# Editing a minibinder against an invasion associated locus B protein

The target was an invasion associated locus B family protein from Pseudomonadota.

Target sequence: MRYRLLMFLMASFLAIPAHAADLGTFKDWSAQSYKVDGKSVCSLWSAPQTAEGKYKRRGEIFVWVTHRPADNALDRVSFEMGYPIKPGSTLEVLIDKEKYTLLTDGSTGFNLEKKDDGRMVKAMRAAKEMEVRGVSKRGTNTRDTYSLFGFTAAHKAIGEACDVRR

Starting minibinder: MMSLEEVEELLEKYFDQRHAKLIIRMTQVFLEKNGGGEGSLESAVRKALKAFFDRNPPENKEEAKEIVEKVLEAVQ

Predicted structure:
Amino acid sequence: MRYRLLMFLMASFLAIPAHAADLGTFKDWSAQSYKVDGKSVCSLWSAPQTAEGKYKRRGEIFVWVTHRPADNALDRVSFEMGYPIKPGSTLEVLIDKEKYTLLTDGSTGFNLEKKDDGRMVKAMRAAKEMEVRGVSKRGTNTRDTYSLFGFTAAHKAIGEACDVRR
Amino acid sequence: MMSLEEVEELLEKYFDQRHAKLIIRMTQVFLEKNGGGEGSLESAVRKALKAFFDRNPPENKEEAKEIVEKVLEAVQ
């Protein structure tokens, strides 16, 4: 017996589904809502202000935070690194003095548990920037810095759009 | 009782190899957080499967529940 996963278009985040609604641009953050199999999905995202590392060709780099209320999946944070991450390695995320160690799969990093996503989102609402460090499959170290200007406004927008009660 | 390699082989009956390896990495982290003891492997596997499906929602929730039950039954 083999399961099928709901195909999540987060790796192709720039390929906006038909009927996606633009919830706005909030300084350095953008928010949108759309439907997947008739169920609401609301996401906010940003690209880094600086992306350091000796890469000749690096794919798109972004962070996104997603609400999928029908799946009870709120505030799910993911990082796209734009390269195949070294298997078994972690990402290190720094927000002010708070450090997060993320699991990785393919080119993405994420927190193990929902409660860690919740803590990270709370830290992102209170801070001005976020640093993400990773290592590629071929051994290149990267350091990306994101602005958190507009994160709180974008986060409120997706909460309202997905009818998320706090 | 069961080794993580044996759990990985069990998981490969239901998940592709990449996802089975991810679930094992999640299981290892839960084992480290909760320590050893009776039933710790089953508890860690349960938490890992929940964490995996929370991030990777299944198309068929009933099939996913059946897979979870079968895996946990085999792990003890």
């Amino acid at each position: 017996m083999r399961y099928r996963l709901l195909m999540f278009l987060m790796a192709s985040f720039l390929a906006i589904p038909a009927h996606a609604a633009d919830l706005g641009t909030f300084k350095d953050w953008s928010a949108q809502s759309y439907k997947v199999d008739g169920k609401s999905v609301c996401s906010l995202w940003s690209a880094p202000q600086t992306a350091e590392g000796k890469y000749k060709r690096r794919g798109e780099i972004f962070v996104w935070v997603t609400h999928r209320p029908a799946d009870n999946a709120l505030d799910r944070v993911s990082f796209e690194m734009g390269y195949p991450i070294k298997p078994g390695s972690t990402l290190e995320v720094l927000i002010d003095k708070e450090k997060y160690t993320l699991l990785t799969d393919g080119s993405t990093g994420f927190n193990l548990e929902k409660k860690d996503d919740g803590r990270m989102v709370k830290a992102m609402r209170a801070a001005k920037e976020m640093e993400v460090r990773g290592v590629s499959k071929r051994g290149t170290n990267t350091r990306d810095t994101y602005s958190l200007f507009g994160f709180t406004a974008a986060h409120k927008a997706i909460g309202e759009a997905c009818d998320v009660r706090r | 009782m069961m080794s993580l390699e044996e759990v990985e082989e069990l998981l490969e009956k239901y998940f592709d190899q990449r996802h089975a390896k991810l679930i094992i990495r999640m299981t290892q982290v839960f084992l480290e957080k909760n320590g050893g003891g009776e039933g710790s492997l089953e508890s860690a596997v349960r938490k890992a499967l929940k964490a995996f499906f929370d991030r990777n929602p299944p198309e068929n929730k009933e099939e996913a529940k059946e897979i979870v039950e079968k895996v946990l039954e085999a792990v003890q």

All structures and outcomes here are predictions from a structural model, and none was verified by experiment.

## 1. K33R

The K33R variant was predicted to bind about as strongly as the starting design, which remained the running best. In the binder's second helix, K33 formed a salt bridge with target E113, and arginine kept it, suggesting that either long, positive side chain would serve. Elsewhere, binder F15, H19 and F52 let go of target Y3, while binder E63 reached it and binder N56 met target F8.

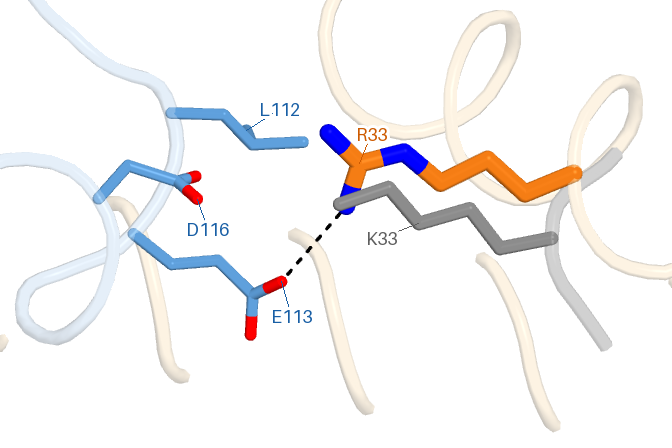
K33R near target L112, E113 and D116, with the old side chain in gray, the new one in orange and target residues in blue. Throughout, dashed lines are the polar contacts of just the one model drawn; the text goes by what most predictions agree on, which may be fewer bonds.

## 2. P57I

According to the structural model, P57I increased binding to the target, and it became the running best. In the loop after the binder's third helix, proline made a backbone hydrogen bond with target L6 and rested against target D71. Isoleucine kept both and added side-chain contact with target L6 and R68. Its branched hydrocarbon probably filled the space beside the leucine and the arginine's stem more fully.

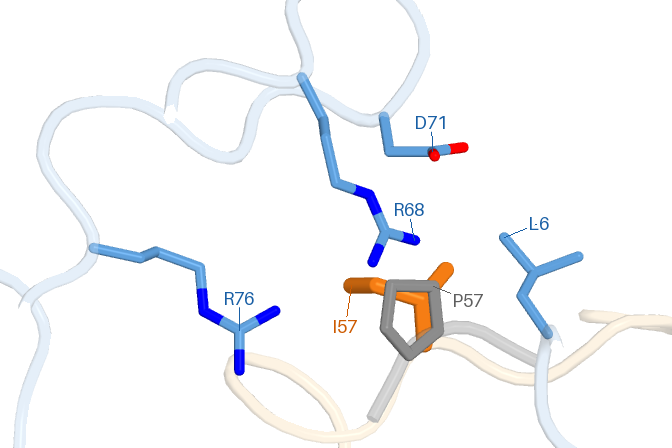
P57I with target L6, R68, D71 and R76.

## 3. D54Y

I'd call D54Y neutral for predicted binding, and it was not kept. In the binder's third helix, aspartate leaned on target K114. Tyrosine also reached target A73 and R76, with hydrogen bonds to the backbone of L74 and, through its own backbone, to R76. However, the binder shifted, separating its F15 from target Y3 and its E59 from target L6. Those losses may have offset the gains.

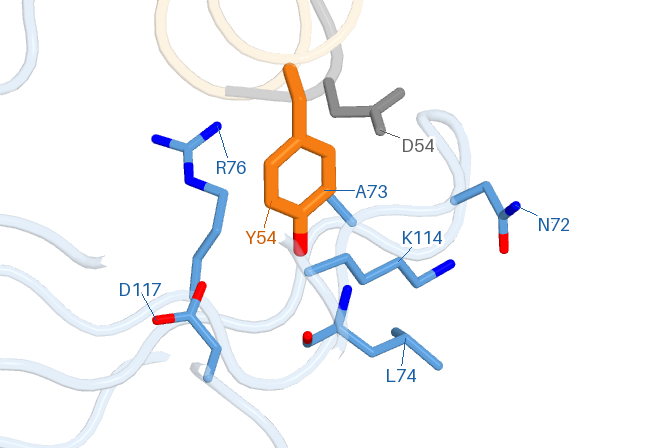
D54Y with target A73, L74, R76 and K114.

## 4. L22K

The modelled interaction between the target and the L22K variant suffered badly, and the edit was dropped. Leucine, in the binder's second helix, lay against target D105 and F110. Lysine touched both and added a salt bridge with D105, so the contacts alone looked favorable. A plausible explanation is that burying a charge beside the F110 ring cost more than the bridge repaid.

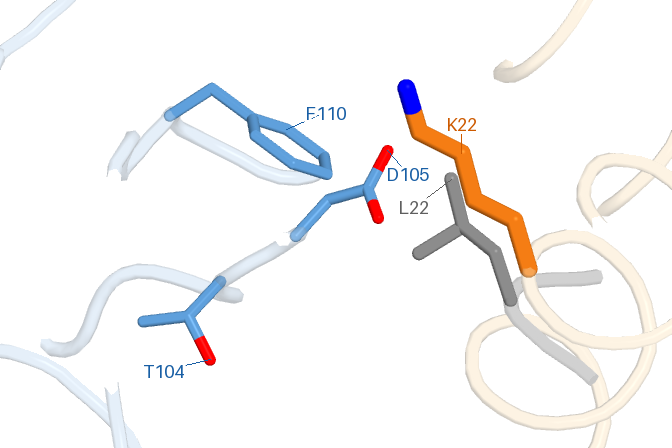
L22K with target T104, D105 and F110.

## 5. K33H

The K33H variant was predicted to bind less strongly than the running best and was set aside. Lysine's salt bridge with target E113 disappeared, and histidine found no lasting partner. Histidine is shorter and mostly uncharged at neutral pH. Together with K33R, this suggested that the position needed reach and positive charge.

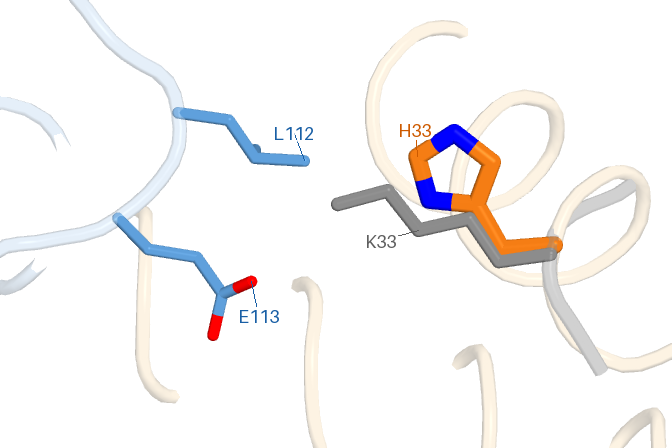
K33H with target L112 and E113.

## 6. F52S

According to the structural model, F52S sharply decreased binding, so phenylalanine stayed. Its ring, in the binder's third helix, had touched target Y3. With small, polar serine, the model could not place the binder reliably. Since K33R had lost that Y3 contact at no apparent cost, F52 may have mattered more for supporting the binder's own fold.

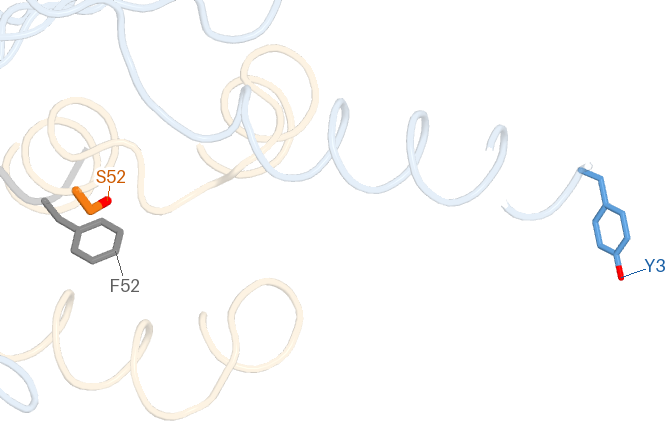
F52S with target Y3.

## 7. R25Y

I'd call R25Y a heavy loser for predicted binding, and it was discarded. From the binder's second helix, arginine touched target G88 and hydrogen-bonded to the backbone of target T104. Tyrosine gave up both and settled against target L103. A rigid ring was probably a poor substitute for a flexible side chain able to donate a hydrogen bond at a distance.

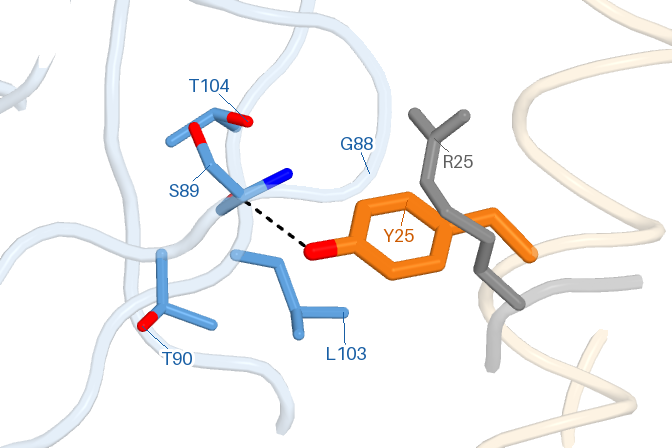
R25Y with target G88, L103 and T104.

## 8. F52V

The predicted interaction between the target and the F52V variant suffered severely, and the running best stood. As with serine, replacing the ring that had touched target Y3 left the binder's placement uncertain. Valine is hydrophobic, so that property alone was evidently insufficient. Both results fit a need for a large, perhaps aromatic, side chain.

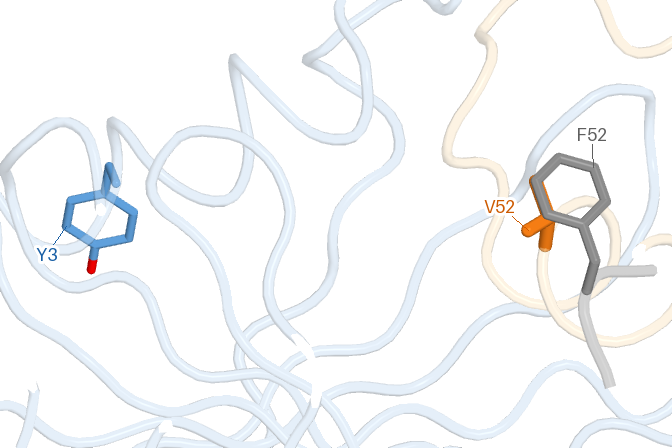
F52V with target Y3.

## 9. A51Q

The A51Q variant was predicted to bind less strongly, and alanine was retained. In the binder's third helix, alanine only grazed target L112. Glutamine pressed against target L112 and E113, and binder I57 gained contact with target F8. These additions did not explain the decline, though a larger polar group may have crowded the space beside L112.

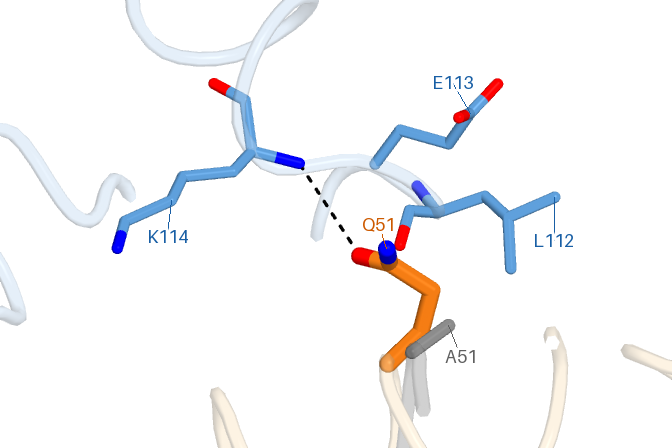
A51Q with target L112, E113 and K114.

## 10. E12Q

According to the structural model, E12Q left binding essentially unaffected, and it was not carried forward. Neither glutamate nor glutamine at this position in the binder's first helix made steady contact with the target, which likely explains why removing the charge mattered little. Elsewhere, binder R55 stopped leaning on target R76.

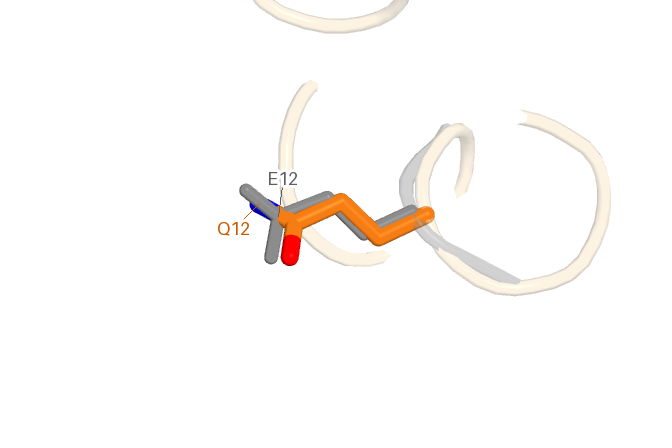
E12Q, with no target residue close enough to be drawn.

## 11. D16E

I'd call D16E a draw for predicted binding, leaving the running best unchanged. Aspartate, in the loop after the binder's first helix, had no regular target partner. The longer glutamate brushed target R2 without forming a salt bridge, while binder F15 lost touch with target Y3. The position seemed too peripheral for this modest change to count.

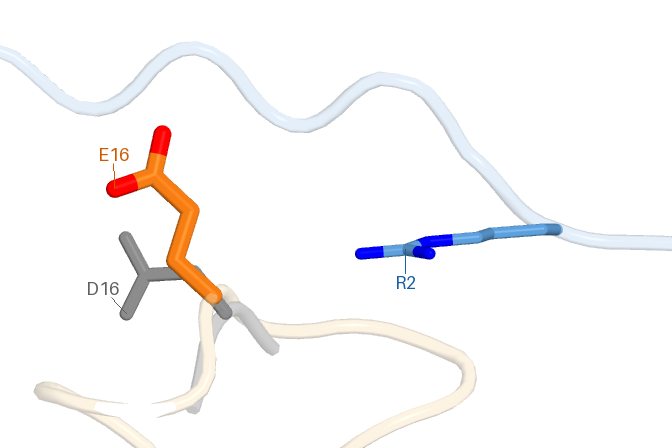
D16E with target R2.

## 12. I57W

The modelled interaction between the target and the I57W variant suffered, so isoleucine stayed. Tryptophan still touched target R68 and D71 but lost both the packing and the backbone hydrogen bond with target L6. Elsewhere, binder K50 came near the similarly charged target K114, although binder M26 and R55 gained contacts. Isoleucine had beaten proline, but the broad indole ring was probably too bulky for this spot.

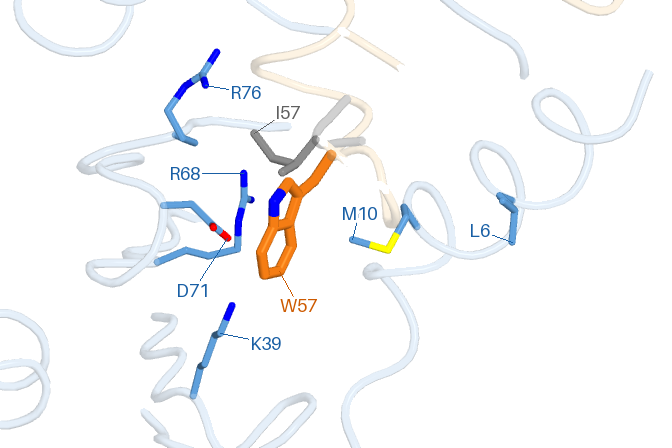
I57W with target L6, R68 and D71.

## 13. E59R

The E59R variant was predicted to bind about as strongly as the running best and was not adopted. This binder loop glutamate lay along target R4, L5 and L6, with a backbone hydrogen bond to R4. With arginine, the binder shifted: the residue lay along target M7, F8 and L9, bonded backbone to backbone with M7, and formed a salt bridge with target D37. The target's N-terminal stretch apparently accommodated either charge by pairing differently.

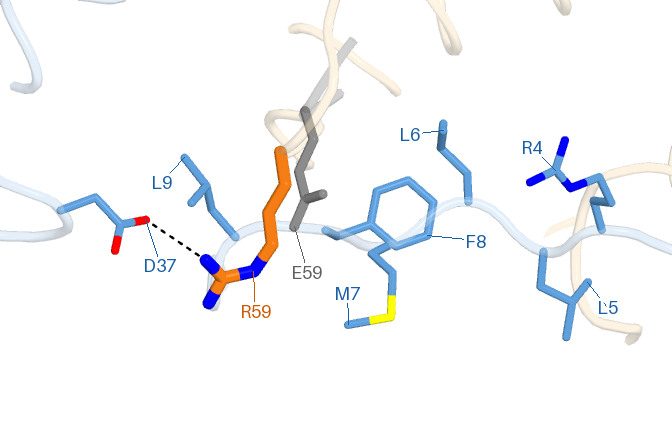
E59R with target residues R4 through L9 and D37.

## 14. N56Y

According to the structural model, N56Y greatly increased binding, and it joined P57I in the running best. Asparagine, in the loop after the binder's third helix, had touched target L5. Tyrosine instead lay against target F8 and hydrogen-bonded to target D105. It probably suited the site by offering a ring to an aromatic neighbor and a hydroxyl to a carboxylate. Next door, binder R55 gained a hydrogen bond to the backbone of target N111 and no longer leaned on target R76, while binder E59 left target L6.

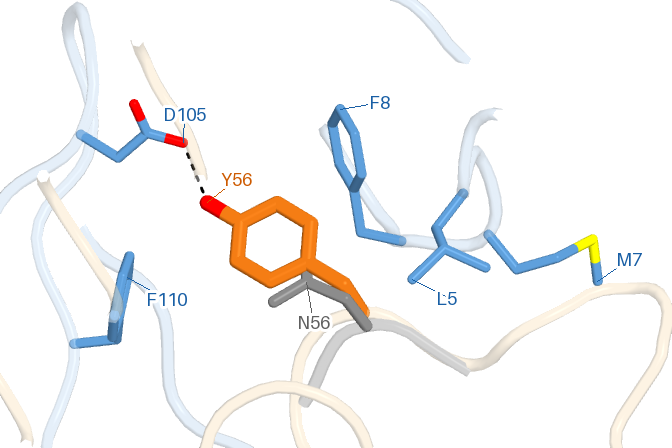
N56Y with target L5, F8, D105 and F110.

## 15. E12I

I'd call E12I neutral for predicted binding, and it was left out. Like glutamate and glutamine, isoleucine at this first-helix position found no stable target partner, though binder R55 picked up contact with target M10. Charged, polar and hydrophobic side chains had fared alike here, consistent with a position outside the interface.

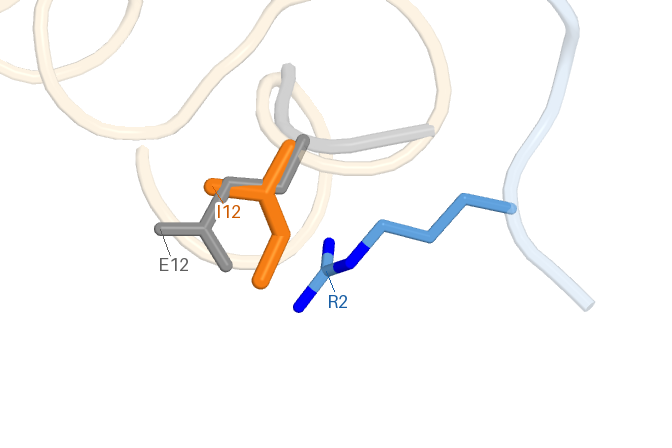
E12I with target R2.

## The final design

The best design overall carried N56Y+P57I. Its predicted binding was far better than the starting design's, and the model was confident in its interface.

Final sequence: MMSLEEVEELLEKYFDQRHAKLIIRMTQVFLEKNGGGEGSLESAVRKALKAFFDRYIPENKEEAKEIVEKVLEAVQ

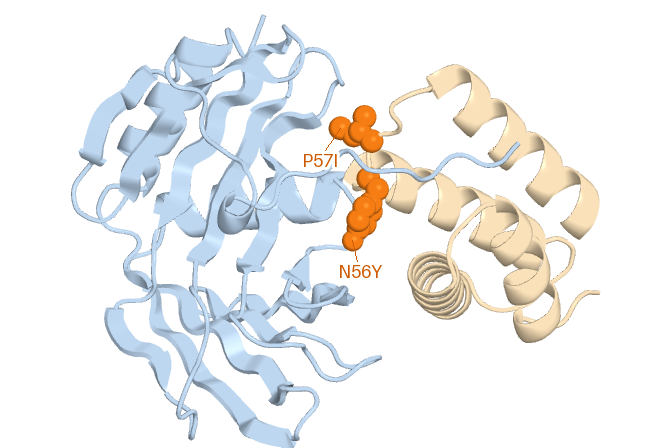
The final complex, with the target in pale blue, the binder in pale orange and the side chains changed by N56Y+P57I as orange spheres.

## What this target wants

The predictions favored a hydrophobic face on the binder's second helix, where L22, M26, V29 and F30 covered target L103, F110 and L112. Charges flanked it, with binder R18 pairing with target D105 and binder K33 with target E113. Lysine or arginine suited position 33. Arginine was also preferred to tyrosine at 25, although its contacts did not persist in the final model.

In the third helix, binder R55 formed a salt bridge with target D117 and hydrogen bonds with target V77, S78 and N111. Binder K61 paired with target D71. Neither position was varied, so their importance rested on contacts alone. The predicted gains came from the binder loop between them: tyrosine at 56, linking target F8 and D105, and a medium-sized hydrophobic residue at 57, beside target D71.

The predictions argued against lysine at binder position 22, histidine at 33, glutamine in place of the small A51, shrinking F52 and tryptophan at 57. Positions 12, 16, 54 and 59 tolerated the edits tried without benefiting. Extra contacts alone were a poor guide, and the model appeared to favor side chains whose size and polarity matched their surroundings.